Nanobody variants against an AbiEii/AbiGii toxin family nucleotidyl transferase

The binder, a nanobody, covers a patch of helices and loops near the C-terminus of its target, a nucleotidyl transferase of the AbiEii/AbiGii toxin family. Hydrophobic side chains lie here among lysines and acidic residues. All structures and outcomes are computed rather than measured, so every effect on binding is a prediction.

Target sequence: MISIDELNEVKNRRKTNLYYEEKEYLQYIFLNALSKFADNFVFKGGTCLRICYGLERASEDLDFSTGLSLKKIIGIIDQCLKDFALLNVNCNVYSKKEYQGNLRIEARFEGPLFNGNPSSTNTLKLDFNKRKVKNEVARVIPQLFSDVPAFTIVALDDKEILVEKIRALINRGQPRDLYDVWVLLNNSVILDKKLLSAKLKEEKSKLENIKIPSKEAYTRDLKELLHYLPSYEQVKDYVLGKIVYPAKK

Starting nanobody: EVQLVESGGRLVRTGGSLRLSCAASGFTFSEYSIGWFRQAPGKEREVVAAILRNPGYAWHADSVKGRFTISRDNAKNTVYLQMNSLKPEDTAVYYCAAFDLLQEDIDETGYWGQGTQVTVSS

Structure prediction before any mutation:
């Protein structure tokens, strides 16, 4: 397990806070353990954007697509969680929830910030679903923490993550989804409208029903996740403009 | 049949104001995104502003932000472009278009009006 001094050094370099940097340490331990099973899982969502594609906001959940049975997923996760003990990080799974073939596992950890008080623990939420994905890419994750070596994970392509984030805006309209779409578009990720149309048909959704969060929700939900929060108007206007008139050749 | 008819284009002096109107017929107006586009001589057509099906989701190009305002009146099947603080570089033919956000080629798949000329003199 890394020291608090190393955690502080990484926090300062990553421009996060100690809580979110401890969570990222735990995420790296888990992903490194899961890399032994990389062919069975496609890493996606906001935390994939952060770890694999350089997203600057803190991200909490680990999201995966997998074709494995729930029994096999649980068995693999139990093996991955043993790697925490090898680093002297105590782990306790406190929730396993199944819903329509999806699985959510929640675990509590006594990480570098643990002081003996239960309130000083940290958590990971692991989400597994069977949603079909079309575009996977192997990503080498460089070493960030001294006791977690570099590893390879299979990630969802950033073009498909963009499409999934736009679908999330339609379905739930959360500020993190708006910010993630803005980052992807601002980094020149091209919106594949055919792929978006196909994913929306799976849920009988329409792009015109996109939900743009309020300025108040944007500021409230993102303030603690970012060192610098870009203005709501700039983010909203850019995203809408790229959806309305995406760049041509 | 689908029709879009622009009106209100004319000659104005620099710093002047102008309001363009786009009257739509032959389709369910509330189901489409509507945009204003412009084309100056020798230049490619560019988007100026767009308003989504939900009236709260208007967008303006950086070159006109703060000066132009798009709005829609679904009861009148009309979209407006209020143009303030006009500059000579705003001189162009202005087009109204109705389009589907998922279509890749608005130029071929959108419904376009004939255009209205705006000329801004020094």
């Amino acid at each position: 397990m890394i020291s608090i001094d190393e955690l502080n050094e990484v926090k300062n370099r990553r421009k996060t806070n100690l809580y979110y940097e401890e969570k990222e340490y735990l995420q790296y331990i888990f992903l490194n353990a899961l890399s032994k099973f990389a062919d069975n899982f496609v890493f996606k969502g906001g935390t994939c954007l952060r770890i694999c594609y350089g997203l600057e906001r803190a991200s909490e959940d680990l999201d995966f697509s997998t074709g494995l049975s729930l029994k096999k997923i649980i068995g693999i996760i139990d093996q991955c969680l043993k790697d925490f003990a090898l680093l002297n990080v105590n782990c306790n799974v406190y929730s396993k929830k199944e819903y329509q073939g999806n699985l959510r596992i929640e675990a509590r950890f006594e990480g570098p910030l643990f002081n003996g008080n239960p309130s000083s623990t940290n958590t990971l939420k692991l989400d597994f679903n069977k949603r079909k994905v079309k575009n996977e890419v192997a990503r080498v994750i460089p070493q960030l923490f001294s006791d977690v070596p570099a590893f390879t994970i299979v990630a969802l392509d950033d073009k498909e993550i963009l499409v999934e984030k736009i679908r999330a805006l339609i379905n739930r309209g959360q500020p993190r989804d708006l910010y993630d779409v803005w980052v992807l578009l601002n980094n020149s990720v091209i919106l594949d409208k055919k792929l978006l149309s196909a994913k929306l048909k799976e849920e009988k959704s329409k792009l015109e029903n996109i939900k743009i969060p309020s300025k108040e929700a944007y500021t409230r939900d993102l303030k603690e996740l970012l060192h610098y929060l870009p203005s709501y108007e700039q983010v909203k206007d850019y995203v809408l403009g790229k959806i309305v008139y995406p760049a041509k050749k | 049949e689908v029709q879009l008819v622009e009106s209100g284009g004319r000659l104005v002096r620099t710093g002047g104001s102008l309001r363009l109107s786009c009257a739509a017929s032959g389709f369910t107006f509330s189901e489409y995104s509507i945009g204003w586009f412009r084309q100056a001589p020798g230049k490619e057509r560019e988007v100026v502003a767009a308003i989504l099906r939900n009236p709260g989701y208007a967008w303006h190009a950086d070159s006109v932000k703060g000066r132009f305002t798009i709005s829609r009146d679904n009861a009148k099947n009309t979209v407006y472009l209020q143009m303030n603080s006009l500059k000579p570089e705003d001189t162009a033919v202005y087009y109204c278009a109705a389009f589907d956000l998922l279509q890749e080629d608005i130029d071929e798949t959108g419904y376009w009006g004939q255009g209205t000329q705006v000329t801004v003199s020094s």

Numbering is sequential along each chain and follows no antibody scheme. All edits are in the nanobody, and residues numbered above 122 belong to the target. Each variant is built on and compared with the current lead, initially the starting design.

Leu52Met + Glu104Trp changes a CDR2 leucine that grazes target Ile210, Leu240 and Val244, and a CDR3 glutamate that grazes Lys193 and Lys194. The predicted effect is negative. The variant has no reliable modelled pose, and neither edit can be singled out as the cause.

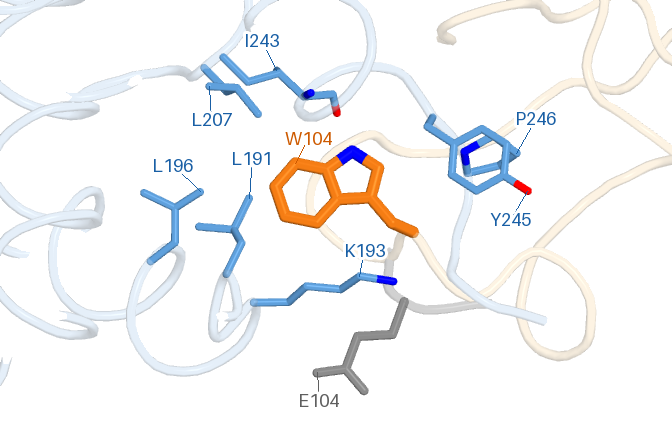
Glu104Trp with target residues including Lys193, Ile243 and Tyr245, showing the old side chain in gray, the new one in orange and the target's residues in blue. Here and below, any dashes link polar atoms that lie close in one sampled model; some don't hold up in repeat predictions, and the text doesn't count them.

Leu101Gly + Leu102Ile alters neighbouring CDR3 residues. Leu101 rests on target Leu207, Glu208 and Val244, with its backbone hydrogen-bonded to Lys193, while Leu102 lies against Leu196, Ser197 and Leu207. The pair is predicted to be harmful. No dependable pose emerges, but removing one hydrophobic side chain and reshaping the next may spoil the loop's fit.

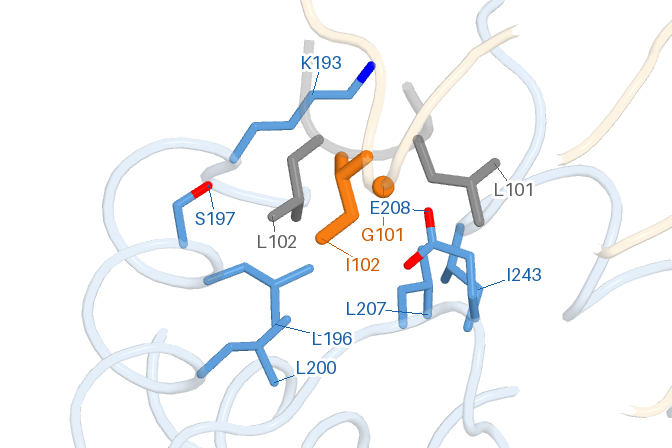
Leu101Gly + Leu102Ile with target residues including Leu196, Ser197, Leu207 and Glu208.

Leu101Val shortens the side chain that meets target Leu207, Glu208 and Val244. It is predicted to be tolerated, and the lead stays. Valine loses the Glu208 packing and the bond to Lys193 but still reaches Leu207 and Val244, which may suffice in this background.

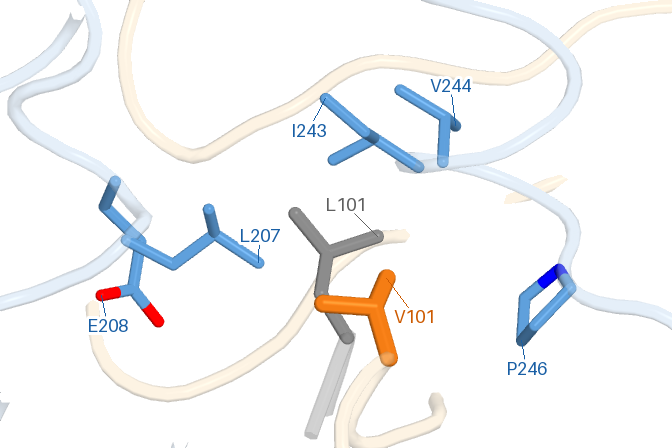
Leu101Val with target Leu207, Glu208, Ile243, Val244 and Pro246.

Ile34Leu + Gln103Asp edits a CDR1 residue with no lasting target contact and a CDR3 residue that brushes target Lys193. The prediction is essentially unchanged, and the pair is not kept. Leu34 stays off the interface and Asp103 only skims Lys193 and Ala247, consistent with peripheral roles.

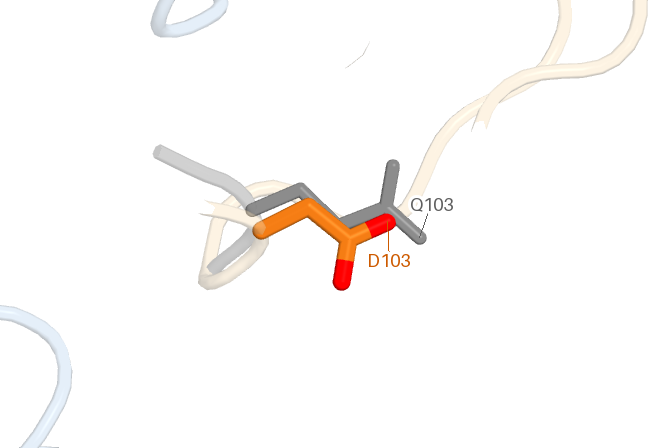
Gln103Asp, with no target residue near enough to draw.

Gly56Asp adds a side chain at a CDR2 position that has no steady contact with the target. The modelled interface improves greatly, and this variant becomes the current lead. The Asp56 backbone hydrogen-bonds to target Lys236. Elsewhere in the nanobody, Ile106 shifts from Tyr245 to Pro246, Trp59 loses its bond to the Asp237 backbone, and Phe99 eases away from Val244. Aspartate may restrain the loop while offering a charge that suits the nearby lysine.

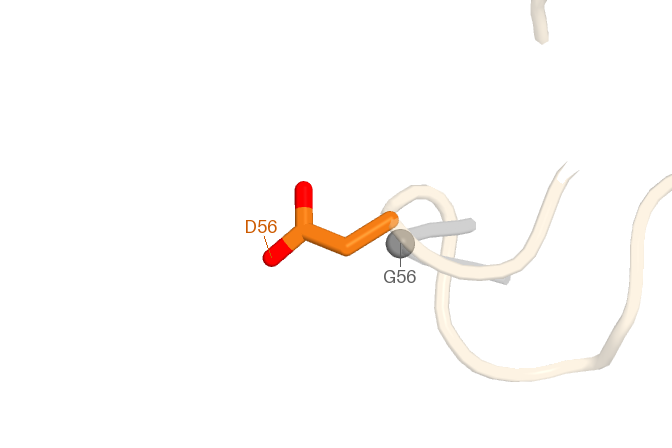
Gly56Asp, with no target residue within drawing range.

Asp105Glu lengthens a CDR3 acid that makes no persistent target contact. The edit is predicted to be harmless but is not carried forward. Glu105 also finds no partner, and the loss of packing between nanobody Ile106 and target Pro246 appears to cost little.

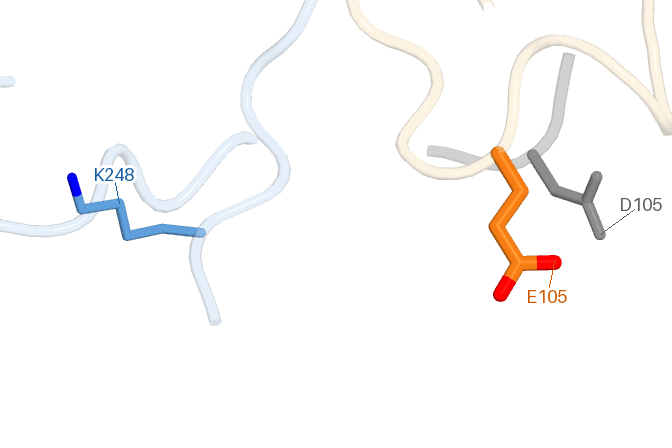
Asp105Glu with target Lys248.

Asp100Glu extends a CDR3 acid lying close to the like charge of target Glu208. The predicted effect is positive, and the edit joins the lead. Glu100 only lightly touches Lys206 and Glu208, so the longer side chain probably lets the carboxylate escape some repulsion. The gain comes even though nanobody Leu101 loses its backbone bond to Lys193.

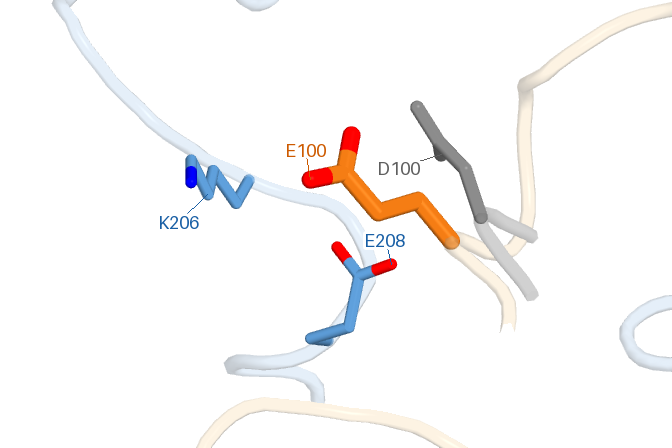
Asp100Glu with target Lys206 and Glu208.

Ser33Thr + Gln103Asp changes a CDR1 serine that grazes target Glu208 and a CDR3 glutamine that now has no steady contact. The pair is predicted to be advantageous, and both edits enter the lead. Their own contacts stay as they were, while nanobody Trp59 gains packing against target Asp237 and nanobody Asp62 comes near that same acid. The benefit may be indirect and cannot be assigned to either edit.

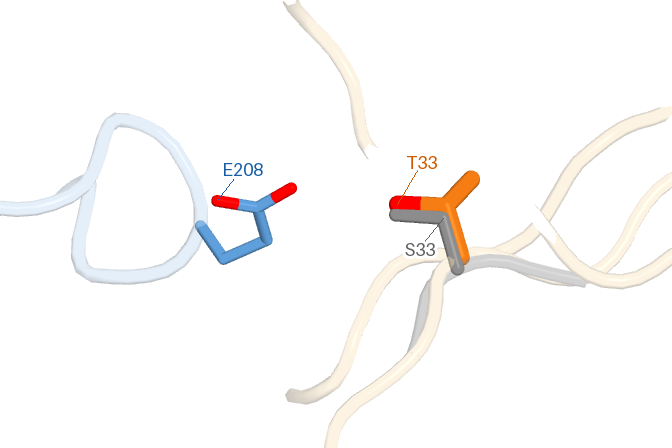
Ser33Thr with target Glu208.

Leu101Val is tried on this newer lead, where Leu101 sits against target Leu207, Glu208 and Val244 and its backbone bonds to Glu208. The modelled interface deteriorates sharply, and leucine stays. Valine keeps the bond and the hydrophobic partners but loses the Glu208 packing. Nanobody Leu52 settles onto Val244, and Arg53 moves away from Lys206. The same packing loss was tolerated in the starting design, so the contacts do not explain the difference, and the effect seems to depend on the surrounding sequence.

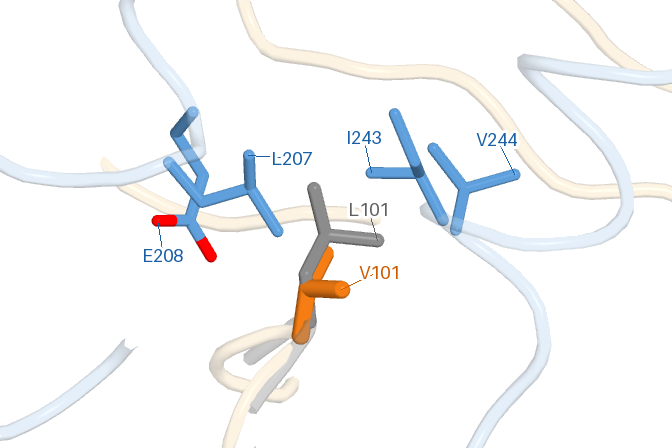
Leu101Val with target Leu207, Glu208, Ile243 and Val244.

Phe99Met + Leu102Asp replaces a CDR3 ring that brushes target Val244 and the leucine lying on Lys193, Leu196, Ser197 and Leu207. This is predicted to be very damaging. Met99 skims Glu208 and Val244, while Asp102 gives up the leucine's packing and sits near the like charge of Glu208. Nanobody Leu101 regains its backbone bond to Lys193. Placing an acid at a hydrophobic contact is a plausible cause, although the edits are not tested separately.

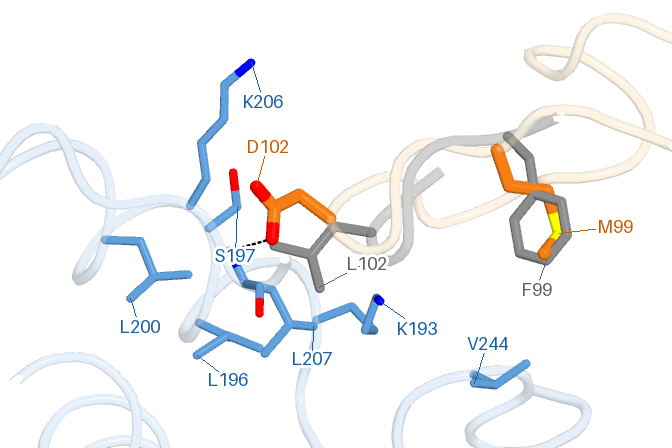
Phe99Met + Leu102Asp with target residues including Leu196, Leu200, Leu207 and Val244.

Pro55Gly removes a CDR2 proline that has no stable contact with the target. The predicted effect is strongly negative. Glycine makes no steady contact either, but neighbouring Asp56 loses its backbone bond to target Lys236, and nanobody Asp62 draws away from Asp237. The rigid proline probably holds the loop in a shape that flexible glycine cannot maintain.

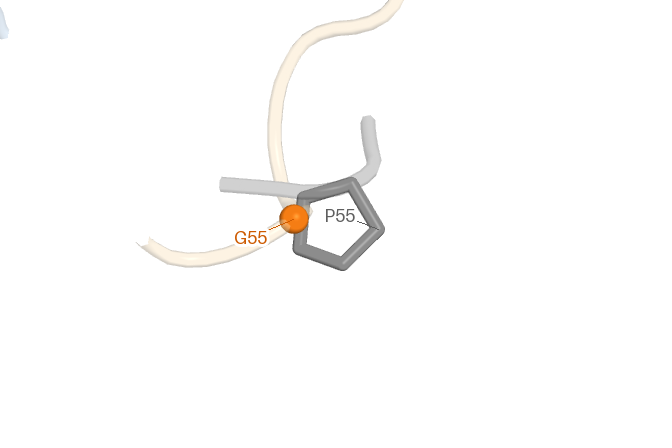
Pro55Gly, with no target residue close enough to show.

Thr33Ser + Tyr57Leu reverts the CDR1 residue that skims target Glu208 and replaces a CDR2 tyrosine that lies across Ile210, Ile212 and Leu240 and hydrogen-bonds to the Ile212 backbone. The combination is predicted to be very harmful. Its pose is too uncertain to describe. Leucine lacks the ring and hydroxyl that likely suit this site, but the reversion may also contribute.

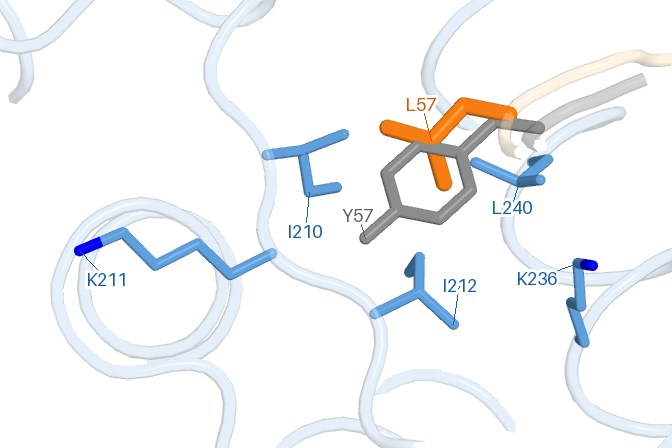
Tyr57Leu with target Ile210, Lys211, Ile212, Lys236 and Leu240.

Leu102Phe enlarges the CDR3 side chain resting on target Lys193, Leu196, Ser197 and Leu207. The predicted effect is neutral, so the lead keeps leucine. Phe102 contacts Leu191, Lys193, Leu196, Ile243, Tyr245 and Pro246, and its backbone bonds to Lys193 and to the backbones of Ile243 and Val244. Nanobody Phe99 and Glu104 gain packing, while Tyr57 loses Ile210 and Ile106 loses Pro246. The loop seems to trade one hydrophobic fit for a comparable one.

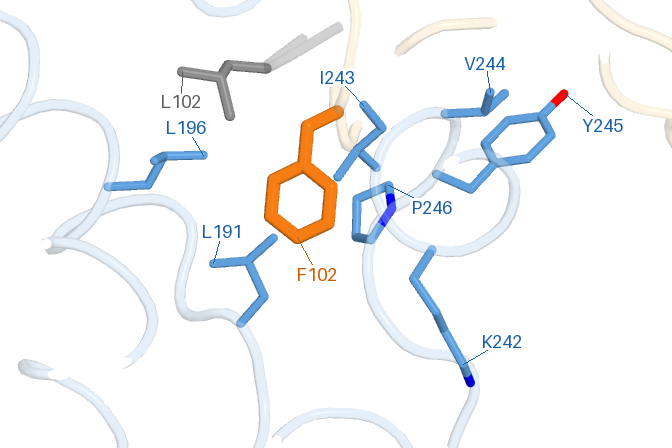
Leu102Phe with target residues including Leu191, Leu196, Ile243 and Tyr245.

Ile106Met swaps the CDR3 residue that leans on target Pro246. The modelled interface is about as favorable as before, and the lead is unchanged. Met106 only brushes Tyr245, again suggesting that the Pro246 contact matters little.

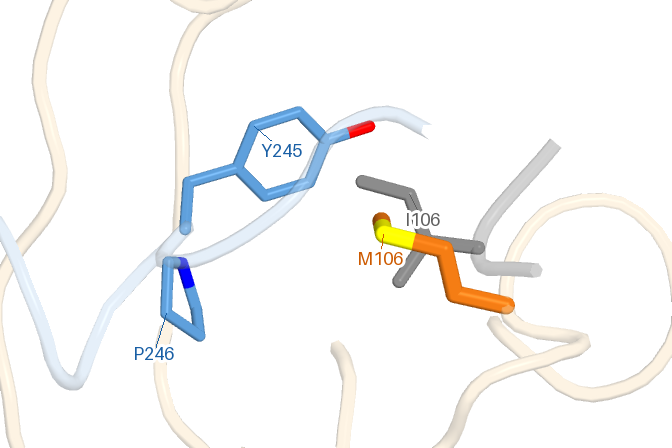
Ile106Met with target Tyr245 and Pro246.

Tyr57Pro replaces the CDR2 tyrosine that covers target Ile210, Ile212 and Leu240 and bonds to the Ile212 backbone. It is predicted to be severely damaging. Proline still meets Ile212 and Leu240 but loses Ile210 and the hydrogen bond. Nanobody Asp56 also loses its bond to Lys236, and Asp62 moves away from Asp237. Both the missing tyrosine side chain and an altered loop shape may be responsible.

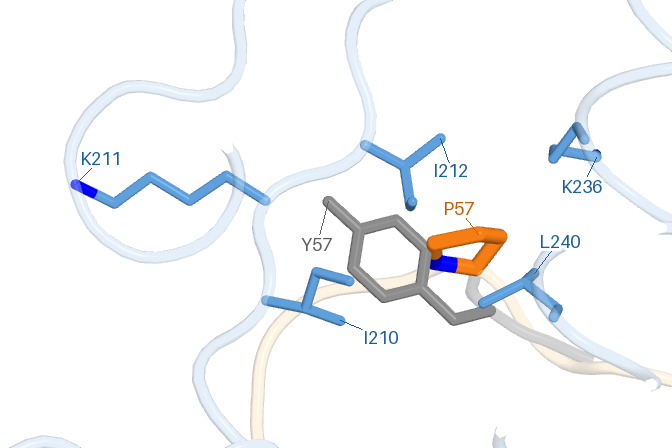
Tyr57Pro with target Ile210, Lys211, Ile212, Lys236 and Leu240.

The best design of the series carries Ser33Thr + Gly56Asp + Asp100Glu + Gln103Asp. It is predicted to be far better than the start, and its interface is modelled with confidence.

Final nanobody: EVQLVESGGRLVRTGGSLRLSCAASGFTFSEYTIGWFRQAPGKEREVVAAILRNPDYAWHADSVKGRFTISRDNAKNTVYLQMNSLKPEDTAVYYCAAFELLDEDIDETGYWGQGTQVTVSS

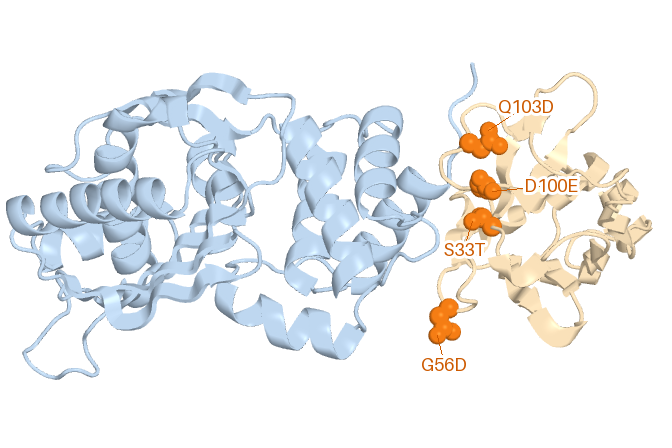
The final complex, with the target in pale blue, the nanobody in pale orange and the side chains that differ from the start as orange spheres.

Against this target, the predictions favor hydrophobic side chains in CDR3: leucine at 101 against target Leu207, Glu208 and Val244, and leucine or phenylalanine at 102 beside Lys193 and Leu196. In CDR2 they favor Pro55, Asp56 by target Lys236, and Tyr57 over Ile210, Ile212 and Leu240. Glutamate is preferred to aspartate at 100, and Thr33 and Asp103 are favored as a pair. Positions 105 and 106 accept the conservative edits tried.

Several unedited nanobody residues also carry the modelled interface. Trp59 covers target Asp237, Leu240, Gly241 and Val244, Val47 meets Tyr245, and Ala50 meets Val244. Arg53 hydrogen-bonds to Asn209, and Lys65 forms a salt bridge with Asp237. The predictions argue against glycine at 55, proline at 57 and a smaller side chain at 101, even though valine passes there in one background. Less directly, because they come paired with other edits, leucine at 57 and an acid at 102 are also disfavored.